Mutating a nanobody against a Lactococcus iron-sulfur cluster biosynthesis protein

The target was an iron-sulfur cluster biosynthesis family protein from an unclassified Lactococcus.

Target sequence: MRRKNMSITFDEKVSKKIMEMKSDIPTEIVLDIDHTLYDGKELIRQDCCGVTRYRIVLTNKNAIPPVFDTKIESNIGDVFFQKWALMYLDPQIKIRQNGTLIEIAGNGELIAPNIELVDFRK

Starting nanobody sequence, numbered sequentially along the chain: QVQLVESGGGLVQAGGSLRLSCAASGRTDSIKVIGWFRQAPGKERDIVAAINLRNGSIYYADSVKGRFTISRDNAKNTVYLQMNSLKPEDTAVYYCNAEYRSIIGGFYMGSWGQGTQVTVSS

Backbone model:
């Protein structure tokens, strides 16, 4: 289902990094909270220390679990995520590089200071 | 900076009702989202219901829609989960989670309660 009142903007540096990683392979972009996508390794659950964990995952078109049932428009294509996770975001968010880190910013505030960009296609 | 205490769990016959409470303390005005999650033995922790305290949006997992109701009492800094028509498959430890804004870094952090056991006998 598409959410028309929400949008994601990737800044130029993160956009270029994602496009380089895609390398013409058909790719879907997932915003994953609490590492719901599983890569075949042992799950790492970090309930301590207080930081809510986000990551951007590049995955194959047919490898998205059904729980990622929501699409949001971005400047580089649709981003999949879980419908319940919408409650944790602002209507407009920016995903931007700050030094060597990638961060998620909402309306006038920082949502997450250091997120992972991971490639599950390989 | 935010502490959560769940209460209201217990043993109940199938078809019965329970009301869970998630009492928040500390910097409660910084809380954006309260969510109820549950974890049965040997399973992943799953979303049950969530409420965005800024805009009032509510989410229910499909498995509980029509049976469970999330609500809040801002004066008591408490979020409730009313569970009706309980089934044996609702048996789990129920956790509440808060996403709140950190005073130091200005980004969002999560806090979990210790959980409350709900057991539904057939």
């Amino acid at each position: 289902m598409r959410r028309k009142n929400m949008s994601i903007t990737f800044d130029e540096k993160v956009s270029k990094k994602i496009m380089e990683m895609k390398s013409d392979i058909p790719t879907e972009i997932v915003l994953d909270i609490d590492h719901t996508l599983y890569d075949g390794k042992e799950l790492i659950r970090q309930d301590c220390c207080g930081v809510t964990r986000y990551r951007i995952v590049l995955t194959n078109k047919n490898a998205i679990p059904p729980v990622f049932d929501t699409k949001i428009e971005s400047n580089i294509g649709d981003v999949f995520f879980q419908k319940w996770a919408l409650m944790y975001l602002d209507p407009q968010i920016k995903i931007r590089q700050n030094g060597t880190l990638i961060e998620i910013a909402g309306n006038g505030e920082l949502i997450a200071p250091n997120i992972e960009l991971v490639d599950f296609r390989k | 900076q935010v502490q959560l205490v769940e209460s209201g769990g217990g043993l109940v016959q199938a078809g019965g009702s329970l009301r869970l409470s998630c009492a928040a303390s500390g910097r409660t005005d910084s809380i954006k989202v309260i969510g109820w999650f549950r974890q049965a033995p040997g399973k992943e922790r799953d979303i049950v219901a969530a409420i965005n305290l800024r805009n009032g949006s509510i989410y229910y997992a499909d498995s509980v829609k029509g049976r469970f109701t999330i609500s809040r009492d801002n004066a008591k800094n408490t979020v409730y989960l009313q569970m009706n028509s309980l089934k044996p498959e609702d048996t789990a430890v129920y956790y509440c989670n808060a996403e709140y804004r950190s005073i130091i870094g200005g980004f969002y952090m999560g806090s979990w309660g210790q959980g409350t056991q709900v057991t539904v006998s057939s």

Every structure and effect on binding described here came from computation, not experiment.

Trial 1 applied N55R to the binder and was predicted to be detrimental to binding. In CDR2, Asn55 had no stable contact, whereas arginine formed a salt bridge with target Asp90 and a hydrogen bond to the backbone of target Leu89. In CDR3, however, binder Phe107 left target Leu110, and binder Tyr108 lost a backbone hydrogen bond with target Ile111. Those losses may have outweighed the gains, and the starting design remained the parent sequence.

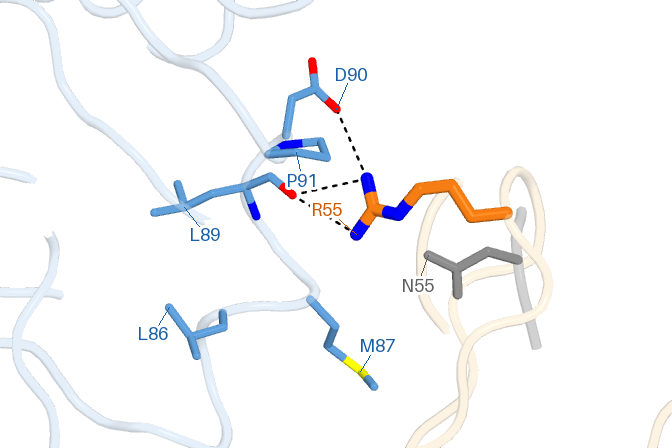
N55R near target Leu89 and Asp90, with the old side chain in gray, the new one in orange and target residues in blue. These views use one predicted model apiece and draw its polar contacts as dashes; a bond that most other predictions lack is treated as absent in the text.

Trial 2 combined S57R, I58L and Y59S in CDR2, and modelling suggested a far less potent binder. In the parent sequence, Tyr59 rested against the target's helical Lys83 and Trp84, while Ser57 and Ile58 only grazed target Met87. The variant could not be placed reliably on the target, so its contacts were unknown and no single mutation could be blamed.

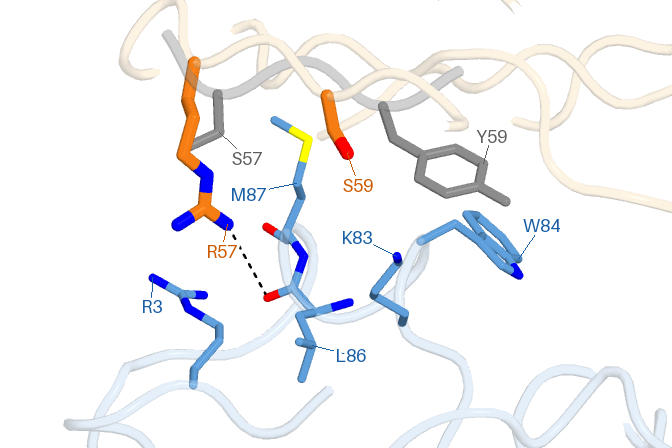
Y59S and S57R near target Lys83, Trp84 and Met87.

For trial 3, with I34V in CDR1 and E99N and R101Y in CDR3, the predicted outcome was a gain of affinity. Binder position 34 made no lasting contact in either form, and Asn99 lay against target Tyr88 as Glu99 had. Tyr101 gave up the arginine's salt bridge with target Glu109 and hardly reached that residue. These contacts did not explain the gain, which belonged to the three mutations as a group. All three entered the parent sequence.

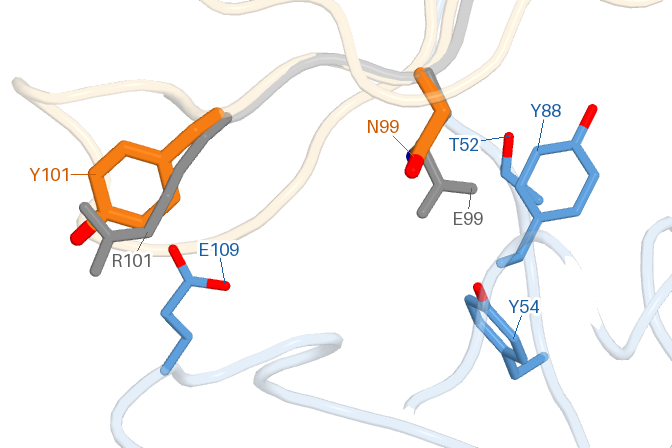
E99N and R101Y near target Thr52, Tyr88 and Glu109.

Trial 4 assessed G106M in CDR3, and the computed verdict was strongly detrimental. Gly106 had brushed target Leu110, and methionine made only glancing contact with target Arg53, Pro113 and Asn114. Binder Tyr101 and Met109 gained some packing, but binder Tyr59 came away from target Lys83. Glycine permits backbone shapes that other residues resist, so the loop may have needed its flexibility or small size.

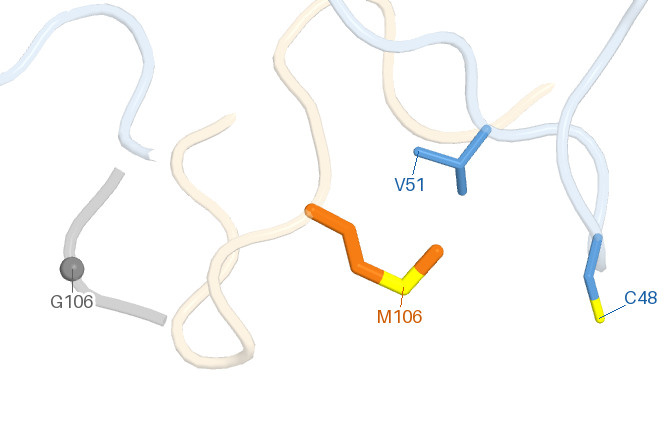
G106M near target Cys48 and Val51, with the old binder laid onto the new pose.

Relative to the parent sequence, G110K in trial 5 was predicted to bind better. This CDR3 position kept its backbone hydrogen bond with target Gly50, while the lysine added a salt bridge with target Asp34, packing against Asp34 and Asp47, and a hydrogen bond to the backbone of Val51. The binder also shifted, and its Asn99 and Tyr108 both gained hydrogen bonds with target Thr52. A polar side chain here plausibly helped seat CDR3 along this target loop. G110K was carried forward.

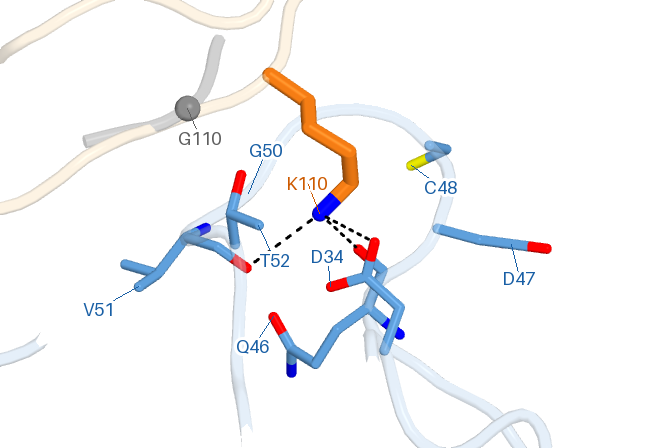
G110K near target Asp34, Asp47, Gly50, Val51 and Thr52.

In trial 6, A50M in CDR2 was predicted to be neutral for binding. Alanine touched only target Met87, whereas methionine also reached Trp84 and Tyr88. Among other rearrangements, binder Ser57 and Tyr59 gained contact with target Met87, but binder Asn52 lost it and binder Phe37 left target Trp84. The larger side chain seemed to redistribute packing without improving it, and Ala50 was retained.

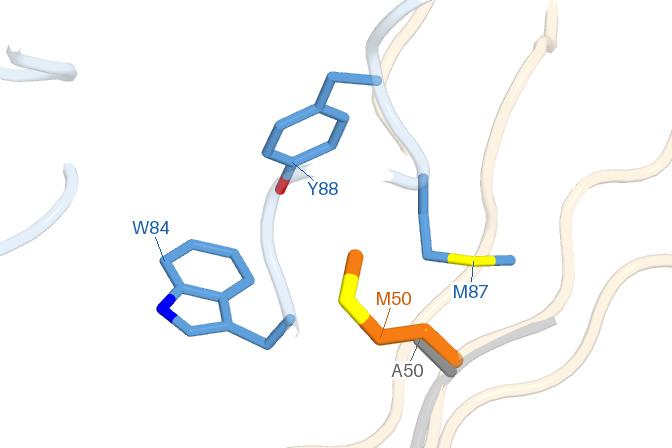
A50M near target Trp84, Met87 and Tyr88.

Trial 7 introduced N97L, Y108S and S111I in CDR3, which together were expected to render the binder far less potent. Leu97 could not make the asparagine's hydrogen bond to target Tyr88. Ser108 lost the tyrosine's side-chain contacts with target Glu109 and Ile111, and its backbone paired with Ile111 instead of Thr52. Binder position 111 stayed out of steady contact, and binder Lys32 lost its salt bridge with target Asp90. Any of these losses could have contributed, and the set was dropped.

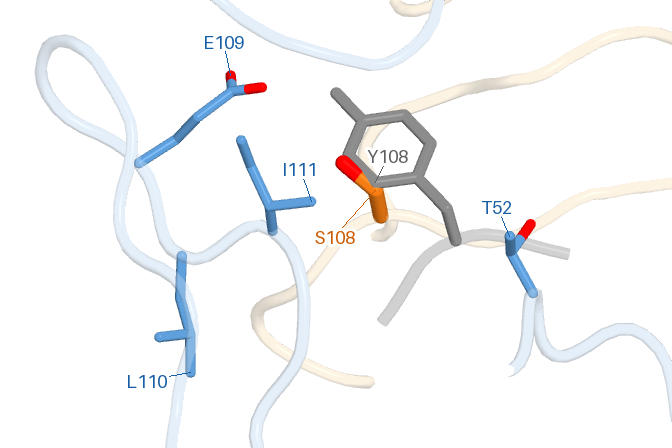
Y108S near target Thr52, Glu109 and Ile111.

For Y101G in CDR3, trial 8, the predicted outcome was a large loss of affinity. Neither residue did more than skim the target. Yet with glycine, binder Tyr108 lost its hydrogen bond and packing with target Glu109, and binder Phe107 left target Pro113, although binder Ser102 now met Glu109. Tyr101 may have supported the shape of the loop, a reminder that a residue with little direct contact can still matter.

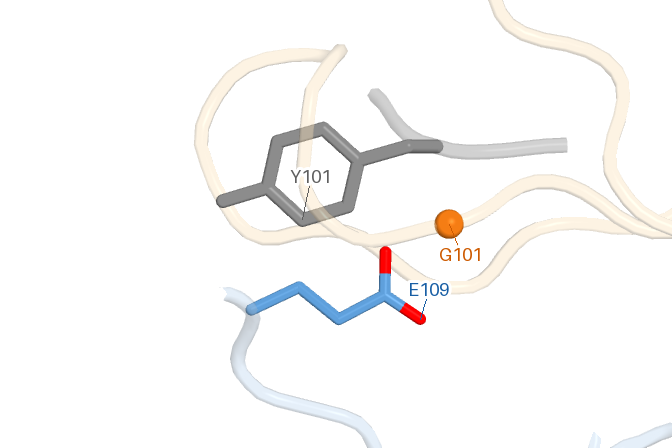
Y101G near target Glu109, with the old binder laid onto the new pose.

Trial 9 tested R54I in CDR2, and the calculation judged it inconsequential. Arg54 formed a salt bridge with target Glu109, while isoleucine found no consistent partner. The bridge may have been dispensable because binder Lys32 and Tyr108 also engaged that glutamate. The parent sequence kept Arg54.

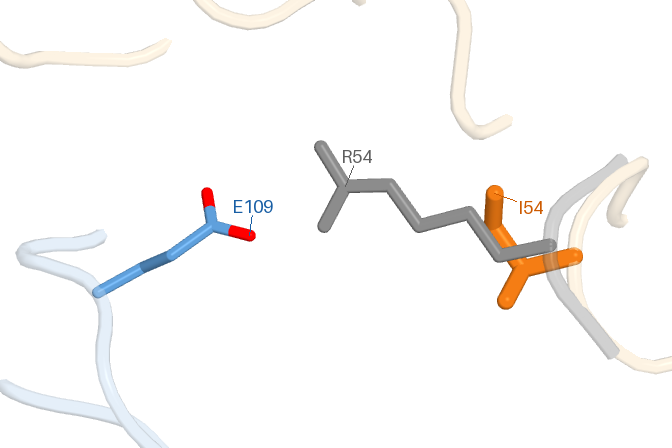
R54I near target Glu109.

Compared with the parent sequence, the trial 10 variant, with Y59R in CDR2 and Y108S and S111T in CDR3, was predicted to bind far worse. Arg59 lay against target Met1 instead of Lys83 and Trp84. Ser108 kept the backbone hydrogen bond with target Thr52 but lost Glu109 and Ile111, and binder Thr111 scarcely met target Cys49. The binder shifted, bringing its framework residues Phe37 and Ile47 onto target Met87. Removing two interface tyrosines was a likely cause, though the effects could not be separated.

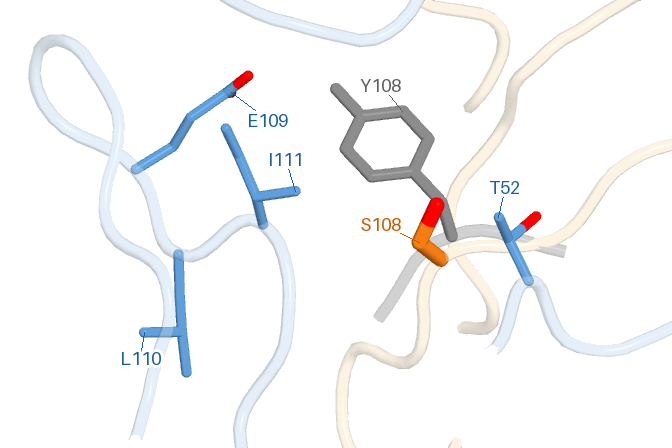
Y108S beside target Thr52, Glu109, Leu110 and Ile111.

Applied alone in trial 11, Y59T was predicted to be detrimental to binding. Threonine made no sustained contact where the tyrosine had covered target Lys83 and Trp84. An aromatic ring offers a broad surface to a tryptophan and to the hydrocarbon stem of a lysine, and threonine was probably too short to do the same.

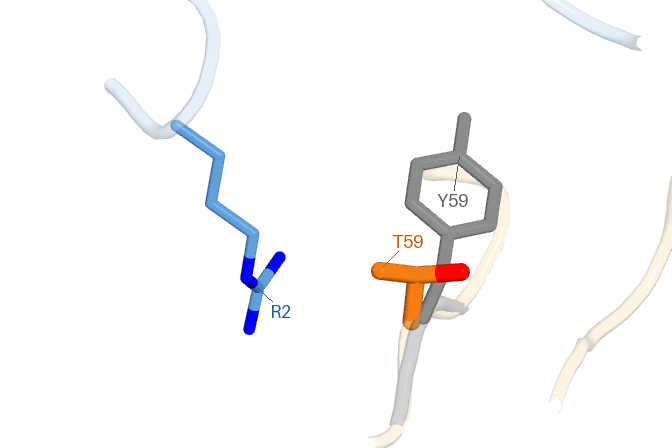
Y59T near target Arg2, with the old binder laid onto the new pose.

In trial 12, modelling suggested that Y59G would make the binder far less potent. Glycine also lost the packing against target Lys83 and Trp84, leaving a faint touch on Met87, and binder Lys110 no longer packed against target Asp34. Together with the threonine result, this pointed to a need for a large side chain at position 59, with backbone looseness perhaps adding to the cost of glycine. Tyr59 stayed.

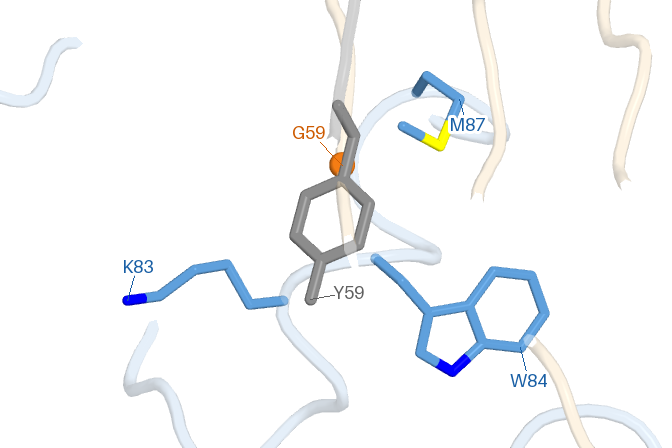
Y59G near target Lys83, Trp84 and Met87.

For K32N in CDR1, trial 13, the predicted outcome was a loss of affinity. Lys32 formed salt bridges with target Asp90 and Glu109 and a hydrogen bond to the backbone of target Tyr88. Asparagine kept none of these, presumably because it lacked both the reach and the positive charge suited to this acidic patch.

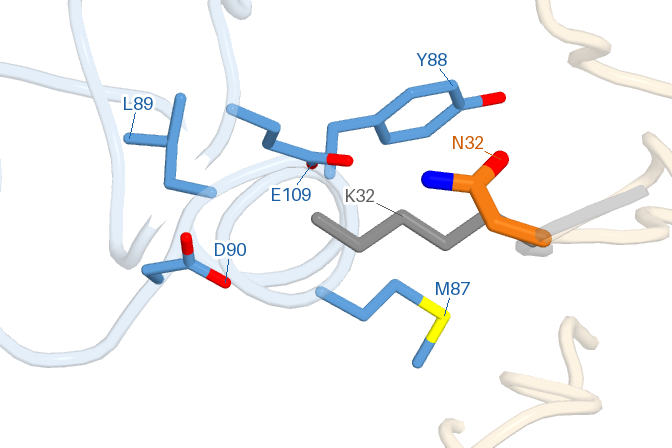
K32N near target Tyr88, Asp90 and Glu109.

Trial 14 examined K110N in CDR3, and the computed verdict was essentially no change. Asparagine lost the salt bridge with target Asp34 but kept the backbone hydrogen bond with Gly50 and added a hydrogen bond to Thr52. The earlier benefit of G110K therefore probably did not require a charge, since a neutral polar residue served about as well. Lys110 remained in the parent sequence.

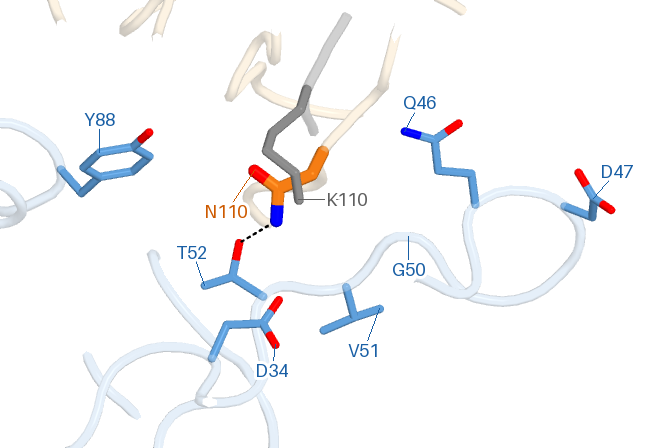
K110N near target Asp34, Gly50 and Thr52.

Relative to the parent sequence, K32F in trial 15 was predicted to bind far worse. Phenylalanine settled against target Tyr88 but gave up the lysine's hydrogen bond and both salt bridges. Since a small polar residue and a large hydrophobic one had each fallen short, the long, positively charged side chain appeared to be what suited this site.

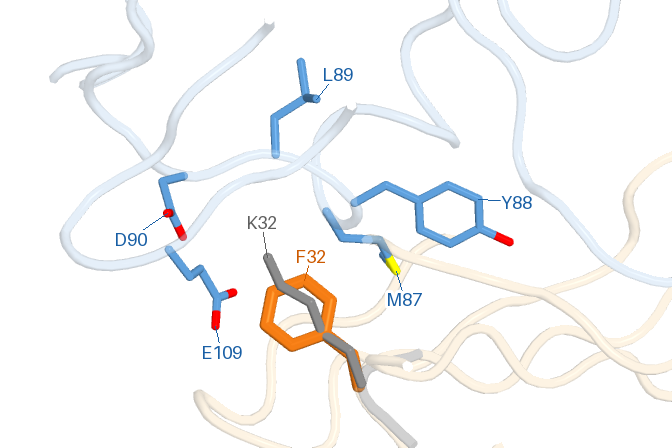
K32F near target Tyr88, Asp90 and Glu109.

Trial 16 applied N55R to the current parent sequence, where it was predicted to be beneficial. As in trial 1, arginine replaced an unengaged asparagine and bonded to target Asp90 and the backbone of Leu89. Packing on target Met87 passed from binder Ala50 and Asn52 to Ser57 and Tyr59, and binder Lys110 gained a hydrogen bond to target Thr52 while losing packing on Asp34. The two CDR3 contacts lost in trial 1 were already absent from this parent sequence, which may explain why the same mutation fared differently. N55R was carried forward.

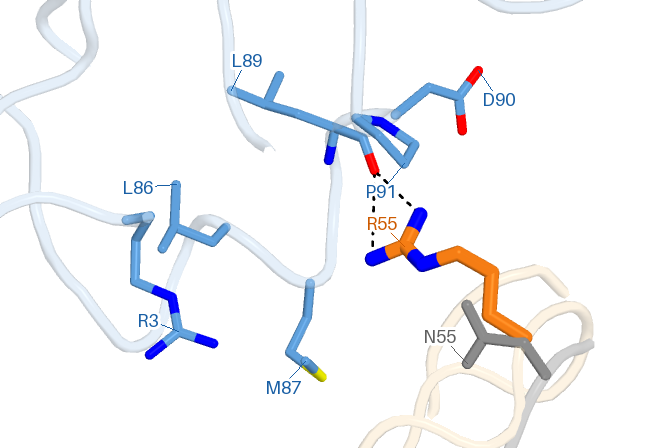
N55R near target Met87, Leu89 and Asp90.

In trial 17, Y108I in CDR3 was expected to leave the binder far less potent. Isoleucine preserved the backbone hydrogen bond with target Thr52 and the packing on Ile111, but lost both the hydrogen bond and the packing with Glu109. Nearby, binder Phe107 left target Val51 and binder Lys110 left target Thr52. Hydrophobic bulk alone seemed unable to replace the tyrosine's ring and hydroxyl.

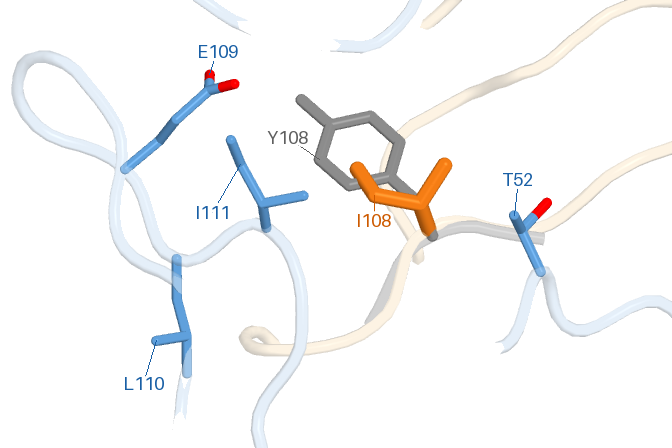
Y108I near target Thr52, Glu109 and Ile111.

For trial 18, with K32L, Y59D and F107Y, one in each CDR, the predicted outcome was a large loss of affinity. Leu32 lost the lysine's polar contacts and merely grazed target Met87. Asp59 traded packing on the target helix for a salt bridge with Lys83, and Tyr107 kept target Pro113 but lost Val51. Earlier single mutations made positions 32 and 59 plausible causes, without clearing position 107. The parent sequence was unchanged.

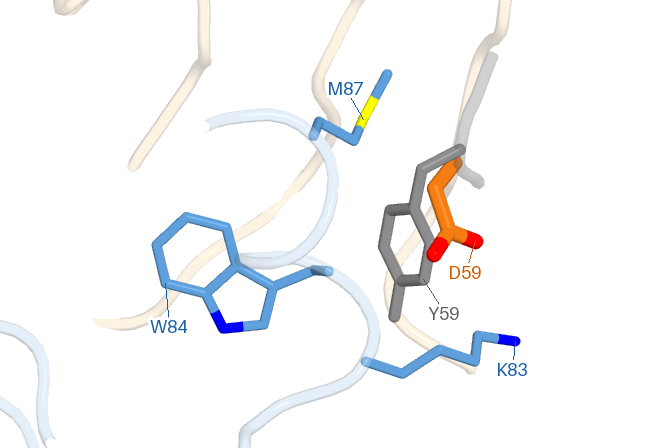
Y59D near target Lys83, Trp84 and Met87.

The best design overall came from trial 16 and carried I34V, N55R, E99N, R101Y and G110K. It was predicted to bind far better than the starting nanobody, and its interface was modelled with confidence.

Final sequence: QVQLVESGGGLVQAGGSLRLSCAASGRTDSIKVVGWFRQAPGKERDIVAAINLRRGSIYYADSVKGRFTISRDNAKNTVYLQMNSLKPEDTAVYYCNANYYSIIGGFYMKSWGQGTQVTVSS

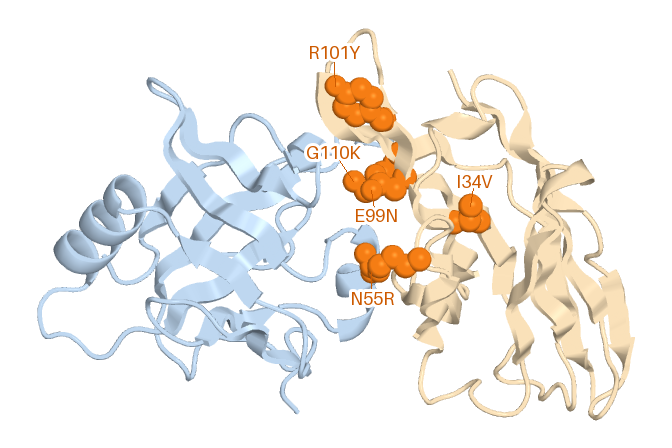
The whole final complex, with the target in pale blue, the binder in pale orange and the side chains that differ from the start as orange spheres.

Against this target, the predictions favored three anchors on the binder: a long, positive Lys32 for target Asp90 and Glu109, an aromatic Tyr59 for the target helix bearing Lys83, Trp84 and Met87, and Tyr108 for target Glu109 and Ile111. At binder position 110, beside the target loop from Gly50 to Thr52, they preferred a polar side chain to glycine, with lysine and asparagine about equal. Binder Arg55 gave target Asp90 a second positive partner, but helped only in the design that already carried Val34, Asn99, Tyr101 and Lys110.

The predictions tolerated methionine at binder position 50 and isoleucine at 54 without rewarding either. They disfavored removing the charge at 32, shrinking Tyr59 and replacing Tyr108 with an aliphatic residue. They also favored keeping Tyr101 and Gly106, which made little contact themselves but may have held CDR3 in a shape that fitted the target.